Side-chain swaps in a minibinder against the terminase large subunit ATPase domain

The target was a sequence from the ATPase domain of a terminase large subunit, the motor protein of viral DNA packaging.

Target sequence: MITAVIAQTQYEAQQLAHHLGVETPLIFAAGCNPATFEGLRVERVFIHADTEIPEDLMSTIYGTALKTRPRGAPILRVWVRPVG

The starting design was a 93-residue minibinder: MPKPNLSIDDLEELEELADIIVSLASKGGIAVIQMENATPEEVREFREEMRERFAARGYTVAGPSSLAPGEKLLDLVEEARRSGNAPFVVRRQ

Modelled complex:
């Protein structure tokens, strides 16, 4: 299962991926080039809830990365209470 | 409306997704989940499909009203109002 994790910054995305327990995630910051997603077959996407994703990046994710997913293979915005 | 039949591979994906969300919830005690670009019906179906999987792992599903004051509830509620879908909360029973 190929999983992408997106947050406002690379560091936040890495931290979210760690909390999710996903083994080999693809890590992206919201400012990445949308072309990065062209040709990928990402089956699952997690977005840190506070992330502002530009419309061109979101369109690319939907149009190229998720074409073969089963129903409900969702893009999920997730928030976790900070530890402490 | 009747649910579509799920393949064996689809069911295995839901189990893996439950493990991932529970892992997230275990780190902070709760996880708040919102489906991007989903209709209210899609949200309801996903929440119901996942409820028993979370329960099998010792976690419950609740609406955003279960959040304590000072959590990011207001931002999520405003997003839900704008998009027509509500977030849901996963926490240990």
């Amino acid at each position: 299962m190929i999983t992408a994790v997106i947050a406002q910054t690379q560091y936040e995305a890495q931290q979210l991926a760690h909390h999710l327990g996903v083994e080999t995630p693809l890590i992206f910051a919201a400012g990445c080039n949308p072309a990065t997603f062209e040709g990928l077959r990402v089956e699952r996407v997690f977005i840190h809830a506070d992330t502002e994703i530009p419309e061109d990046l979101m369109s690319t994710i939907y149009g190229t990365a998720l074409k073969t997913r089963p129903r409900g293979a969702p893009i999920l915005r997730v928030w976790v209470r900070p530890v402490g | 409306m009747p649910k579509p039949n799920l393949s064996i591979d689809d069911l295995e994906e839901l189990e893996e997704l439950a493990d991932i969300i529970v892992s997230l919830a275990s780190k902070g005690g709760i996880a708040v989940i919102q489906m991007e670009n989903a209709t209210p019906e899609e949200v309801r179906e996903f929440r119901e499909e996942m409820r028993e999987r979370f329960a099998a792992r010792g976690y419950t599903v609740a609406g955003p009203s279960s959040l304590a004051p000072g959590e990011k509830l207001l931002d999520l509620v405003e997003e839900a109002r704008r998009s027509g879908n509500a977030p849901f909360v996963v926490r240990r029973q």

The site combined an exposed strand edge, target I75 to W79, with a neighboring hydrophobic surface formed by target L20, F46, L76 and V78. The binder's first strand paired with that edge through backbone hydrogen bonds, while its first helix lay across the hydrophobic surface. All structures here were computed, and each effect on binding was a judgment from a model's assessment of the interface, with nothing measured. Each step made one or more swaps in the baseline, meaning the best binder design up to that point.

Step 1 was I20Q, in the first helix, and it was predicted to be beneficial. The isoleucine had touched target L20, V22, R44 and F46, of which glutamine kept only L20 and F46. Binder L24 gained contact with target L16, while binder E16 lost its salt bridge to target R44. A polar tip may suit this border between hydrophobic and charged residues, although the contacts alone did not explain the gain. This became the baseline.

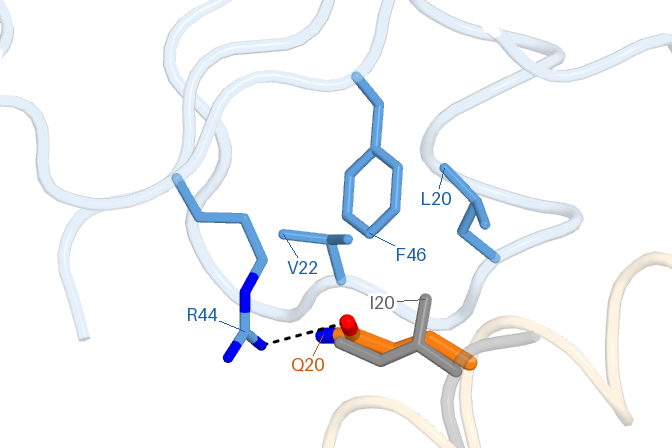
I20Q near target L20, V22, R44 and F46, with the old side chain in gray, the new one in orange and target residues in blue. Throughout, dashed lines are the polar contacts of just the one model drawn; only those that persist from model to model count as bonds in the text.

Step 2 tried Q20K+E36K, and computed binding went down sharply. The model could no longer place the binder reliably. In the baseline, binder E36, just past the first strand, had formed a salt bridge with target R77, and Q20 had rested against target L20 and F46. Lysines would put positive charge beside an arginine and against a hydrophobic patch, so either swap could have been responsible. Both were dropped.

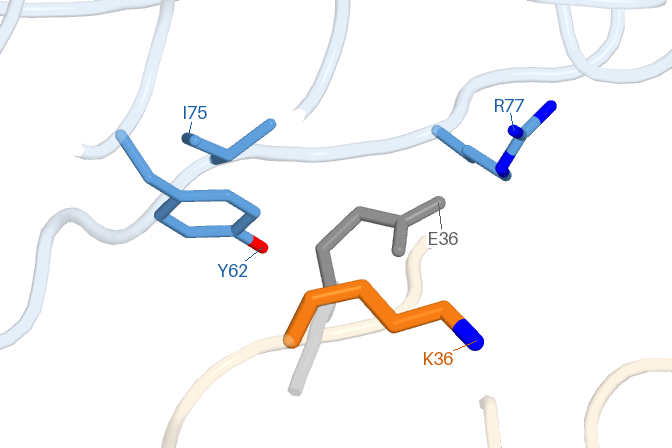
E36K with target Y62, I75 and R77, shown with the variant superimposed on the baseline pose.

Step 3, L6F+L17V+S23A+L24M, was expected to hurt and was not kept. Binder F6, in the opening loop, leaned on target R71, and M24 retained most of the leucine's partners, losing target L16 but adding H19. Also in the first helix, V17 fell short of target F46 and L76, and A23 lacked the hydroxyl that had bonded to the backbone of target H19. Those losses were plausible causes, though none was isolated.

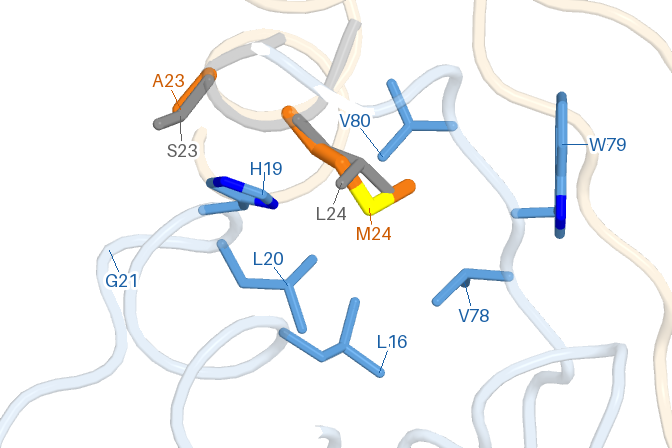
L24M and S23A among target residues including L16, H19, L20, V78 and V80.

Step 4 combined E13T+K27R+I30L+Q34S and was predicted to be neutral. In the first helix, T13 stayed against target M1 and added a backbone hydrogen bond to target R44, while R27 stayed against target H19. In the first strand, L30 made fuller contact with target R81, and S34 preserved the backbone pairing with target R77, which needs no particular side chain. The baseline stayed as it was.

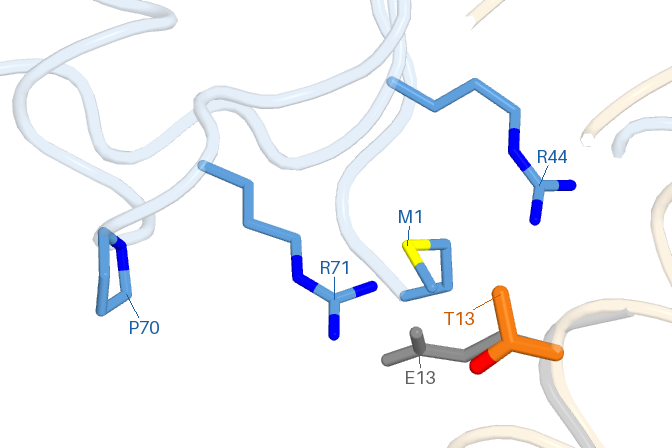
E13T beside target M1, R44, P70 and R71.

Step 5 made K27R+E79R, leaving the design more likely to bind, by the model. Binder R27 added a hydrogen bond to target H19, which the lysine had only touched. In the third helix, E79 had lacked a steady partner, whereas R79 formed a salt bridge with target D50. Binder Q34, L76 and A80 also gathered against target W79, with L76 leaving target A49. Since K27R had been part of a neutral set, the new charge pair seemed the likelier contributor, but neither swap was tested alone. Both were carried forward.

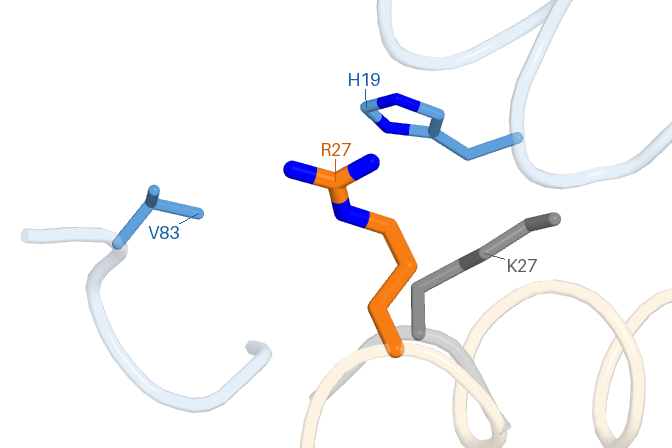
K27R with target H19 and V83.

Step 6 was E13S+L73I, and computed binding stayed about level. Serine gave up the glutamate's contact with target M1 and its salt bridge to target R69, but still hydrogen bonded to target R44. In the third helix, I73 kept target V80 and R81 while losing W79. Binder E71 also lost its salt bridge to target R81, and binder N37 gained a hydrogen bond to target Y62. The losses appeared minor or offset, and the pair was not adopted.

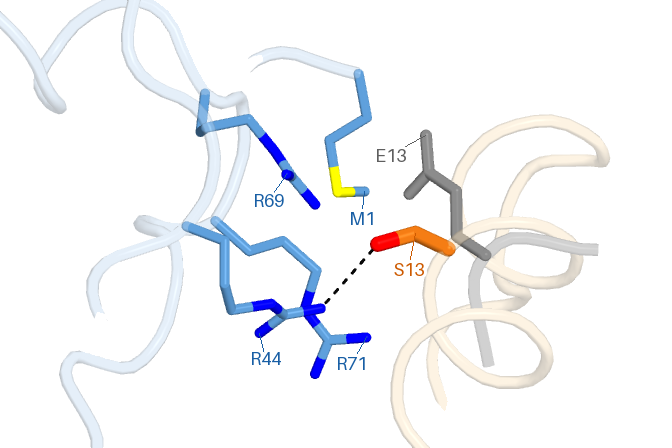
E13S near target M1, R44, R69 and R71.

Step 7 tested D10E, early in the first helix, which was predicted to be neutral. The aspartate had no steady partner, and the longer glutamate reached target R71 to form a salt bridge, while binder E13 lost its backbone hydrogen bond to target R44. Exposed salt bridges compete with water and often add little, which may have applied here. The baseline was unchanged.

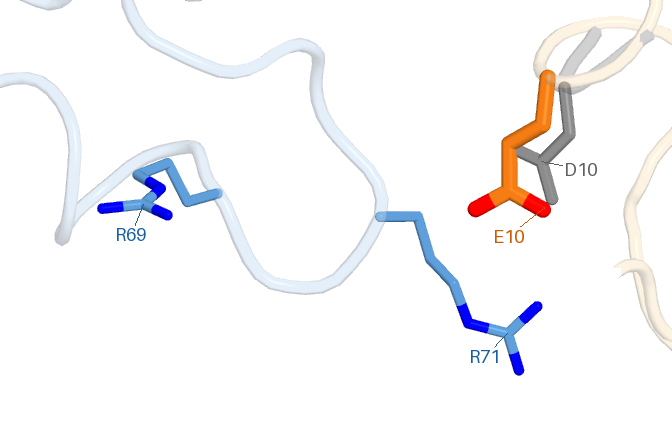
D10E with target R69 and R71.

Step 8 brought D10E+V32A+N37P+S83R, which was computed to be favorable. In the first strand, A32 kept both the backbone pairing and the contact with target W79. In the following loop, P37 touched target L66 as well as Y62, and in the third helix R83 joined R79 in pairing with target D50, where serine had made no steady contact. Binder E10 only grazed target R69 and R71, and binder N5 gained a backbone hydrogen bond to the latter. Proline's nonpolar ring and the added charge pair were both reasonable explanations, but the credit could not be divided. All four swaps entered the baseline.

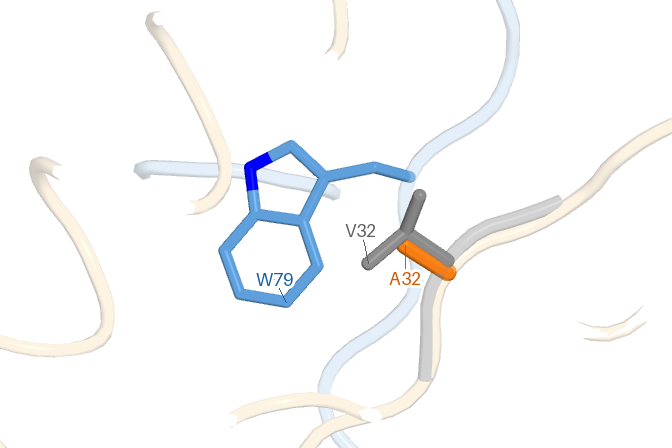
V32A against target W79.

Step 9 was M35V, at the end of the first strand, and it was predicted to be deleterious. Valine touched target A73 and L76 just as methionine had, but binder I33 lost target L76, and the links from binder N5 to target R71 and binder R83 to target D50 disappeared. A short, branched side chain probably filled this space less well than a long, flexible one. Methionine stayed.

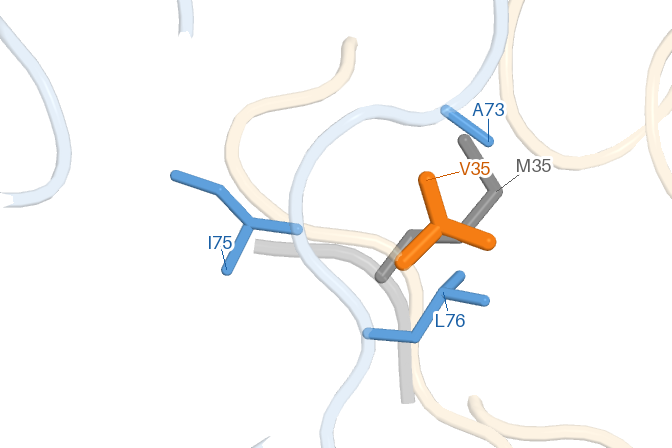
M35V beside target A73, I75 and L76.

Step 10 tried L6P+I21V+L24R+E71L, making the design far less likely to bind, by the model. No dependable bound arrangement emerged, so only the old contacts offered clues. Binder L24 had sat among target L16, L20, V78 and V80, a nonpolar cluster where arginine's charge would be costly to bury. In the loops, E71L removed the charge that had paired with target R81, and L6P replaced a residue touching target R71. Binder I21, in the first helix, had only brushed target L76. L24R was the main suspect, without proof, and the set was discarded.

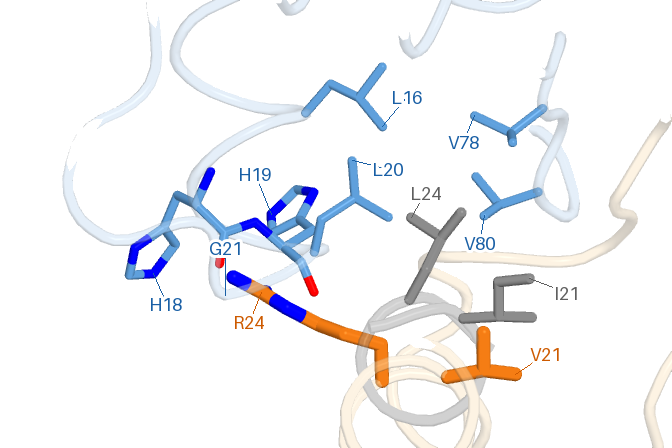
L24R and I21V superimposed on the baseline pose, near target residues including L16, H19, L20, V78 and V80.

Step 11 put A32V+Q34T into the first strand, and computed binding went down. Backbone pairing with target W79 and R77 survived, but threonine lost the glutamine's contact with target W79. Binder L24, I33 and K72 also lost touch with target L16, L76 and P82, respectively. Although valine and threonine generally favor strands, together they may have shifted how this one sat. Neither was kept.

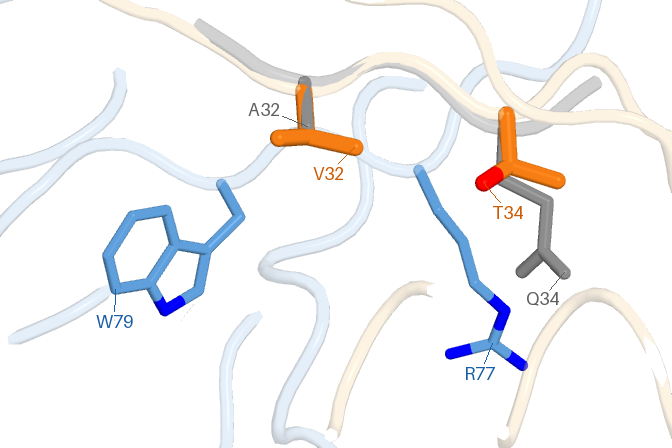
Q34T and A32V opposite target R77 and W79.

Step 12, K3E+M35V, was computed to be unfavorable. Binder position 3, in the opening loop, had no steady target contact with either charge, and V35 again touched target A73 and L76. Given the prediction for M35V alone, the valine was the simplest explanation, and the baseline stood.

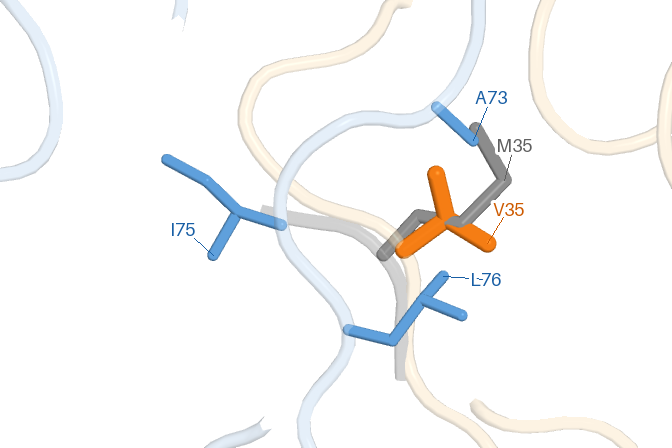
M35V with target A73, I75 and L76 alongside.

Step 13 tested E13S alone, and it was expected to make little difference. Serine only skimmed target M1 and R44, and the salt bridge to target R69 was gone. Together with steps 4 and 6, this suggested that the first helix did not depend on a charge at that position. The swap was not retained.

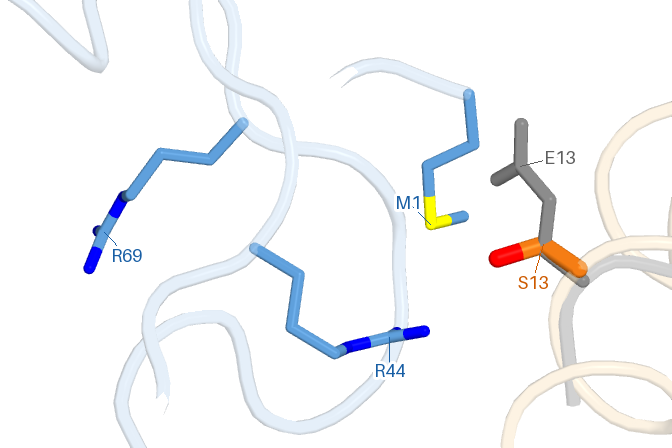
E13S next to target M1, R44 and R69.

Step 14 paired L17I+M35V and was expected to hurt. Like valine before it, isoleucine at binder position 17 kept target R44 but lost F46 and L76, suggesting that leucine's shape was needed to reach them. Binder V35 kept the methionine's partners, and binder E16 and Q20 gained polar links to target R44. Because M35V was already unfavorable in the model, any separate cost of L17I remained unknown. Both were dropped.

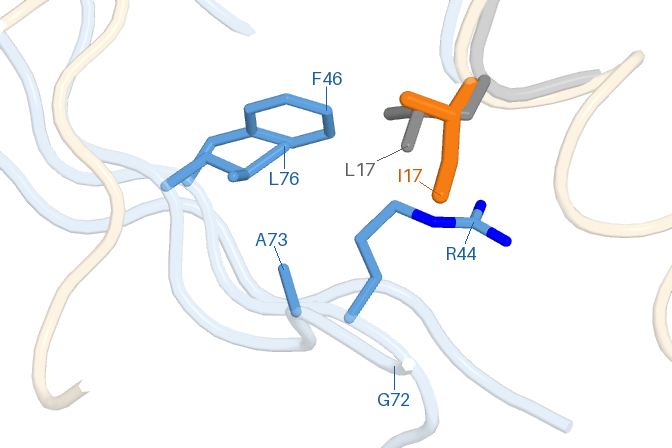
L17I among target R44, F46, G72, A73 and L76.

Step 15 was E52A, in the second helix, and computed binding was essentially unchanged. Neither residue had a steady target contact. The links from binder N5 to target R71 and binder R83 to target D50 vanished here too, so their loss was unlikely to explain the M35V results by itself. The baseline kept E52.

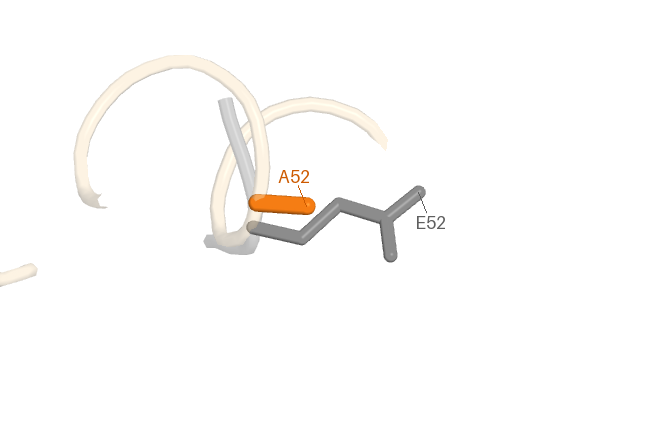
E52A, with no target residue close enough to be drawn.

Step 16 made L17Y+R27S+R83M+R91V, which was predicted to be deleterious. In the first helix, Y17 retained target R44, F46 and L76, and S27 still hydrogen bonded to target H19. Binder M83 could not form the salt bridge to target D50, while V91, in the third strand, removed a positive charge near target R81. Binder E13, E16 and Q20 gained polar links to target R44, but Q20 lost target L20, and binder G28 lost a backbone hydrogen bond to target R81. The bulkier tyrosine may have nudged the helix, though no single cause could be assigned. The set was rejected.

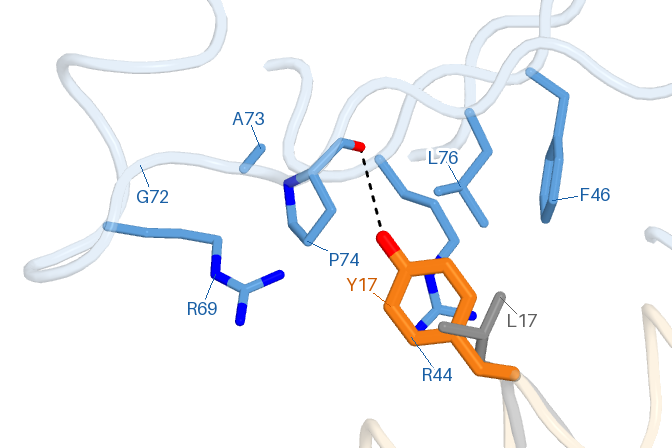
L17Y surrounded by target residues including R44, F46 and L76.

Step 17 tried E12A, in the first helix, and it was predicted to be neutral. Neither glutamate nor alanine made steady contact with the target, which fitted the outcome. The swap was not carried forward.

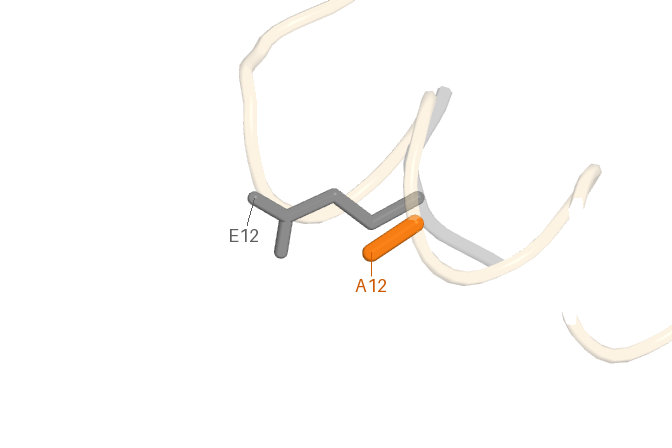
E12A, which has no target residue within drawing distance.

The best design overall came from step 8 and carried D10E+I20Q+K27R+V32A+N37P+E79R+S83R. By the model, it was far more likely to bind than the starting design, and its interface was predicted with confidence.

Final sequence: MPKPNLSIDELEELEELADQIVSLASRGGIAAIQMEPATPEEVREFREEMRERFAARGYTVAGPSSLAPGEKLLDLVERARRRGNAPFVVRRQ

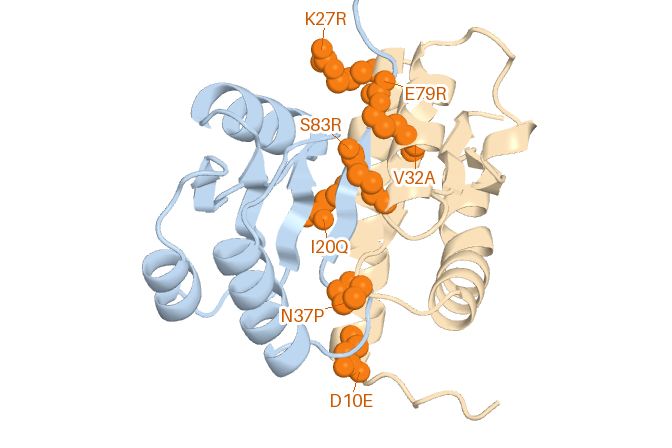
The final complex, with the target in pale blue, the binder in pale orange and side chains that differ from the start as orange spheres.

Taken together, the predictions favored a binder whose residues 32 to 36 paired with the backbone of target I75 to W79, backed by well-fitted nonpolar side chains. Methionine at binder position 35 had the clearest support, at least over valine. Leucine at 17 reached target F46 and L76, and leucine at 24 filled the cluster around target L20 and V78, although both were only varied alongside other swaps. Between them, glutamine was preferred to isoleucine at 20.

Around that core, the favored combinations had alanine at 32 and glutamine at 34 against target W79, proline at 37 against target Y62 and L66, arginine at 27 beside target H19, and arginines at 79 and 83 facing target D50. Binder glutamates at 36 and 71 complemented target R77 and R81, whereas positions 10, 12, 13 and 52 tolerated the single swaps tried. The predictions argued against valine at 35 and, less directly, against replacing leucine at 17 or combining valine at 32 with threonine at 34. They were least favorable for combinations that put positive charge on the hydrophobic surface while removing an acidic partner of a target arginine.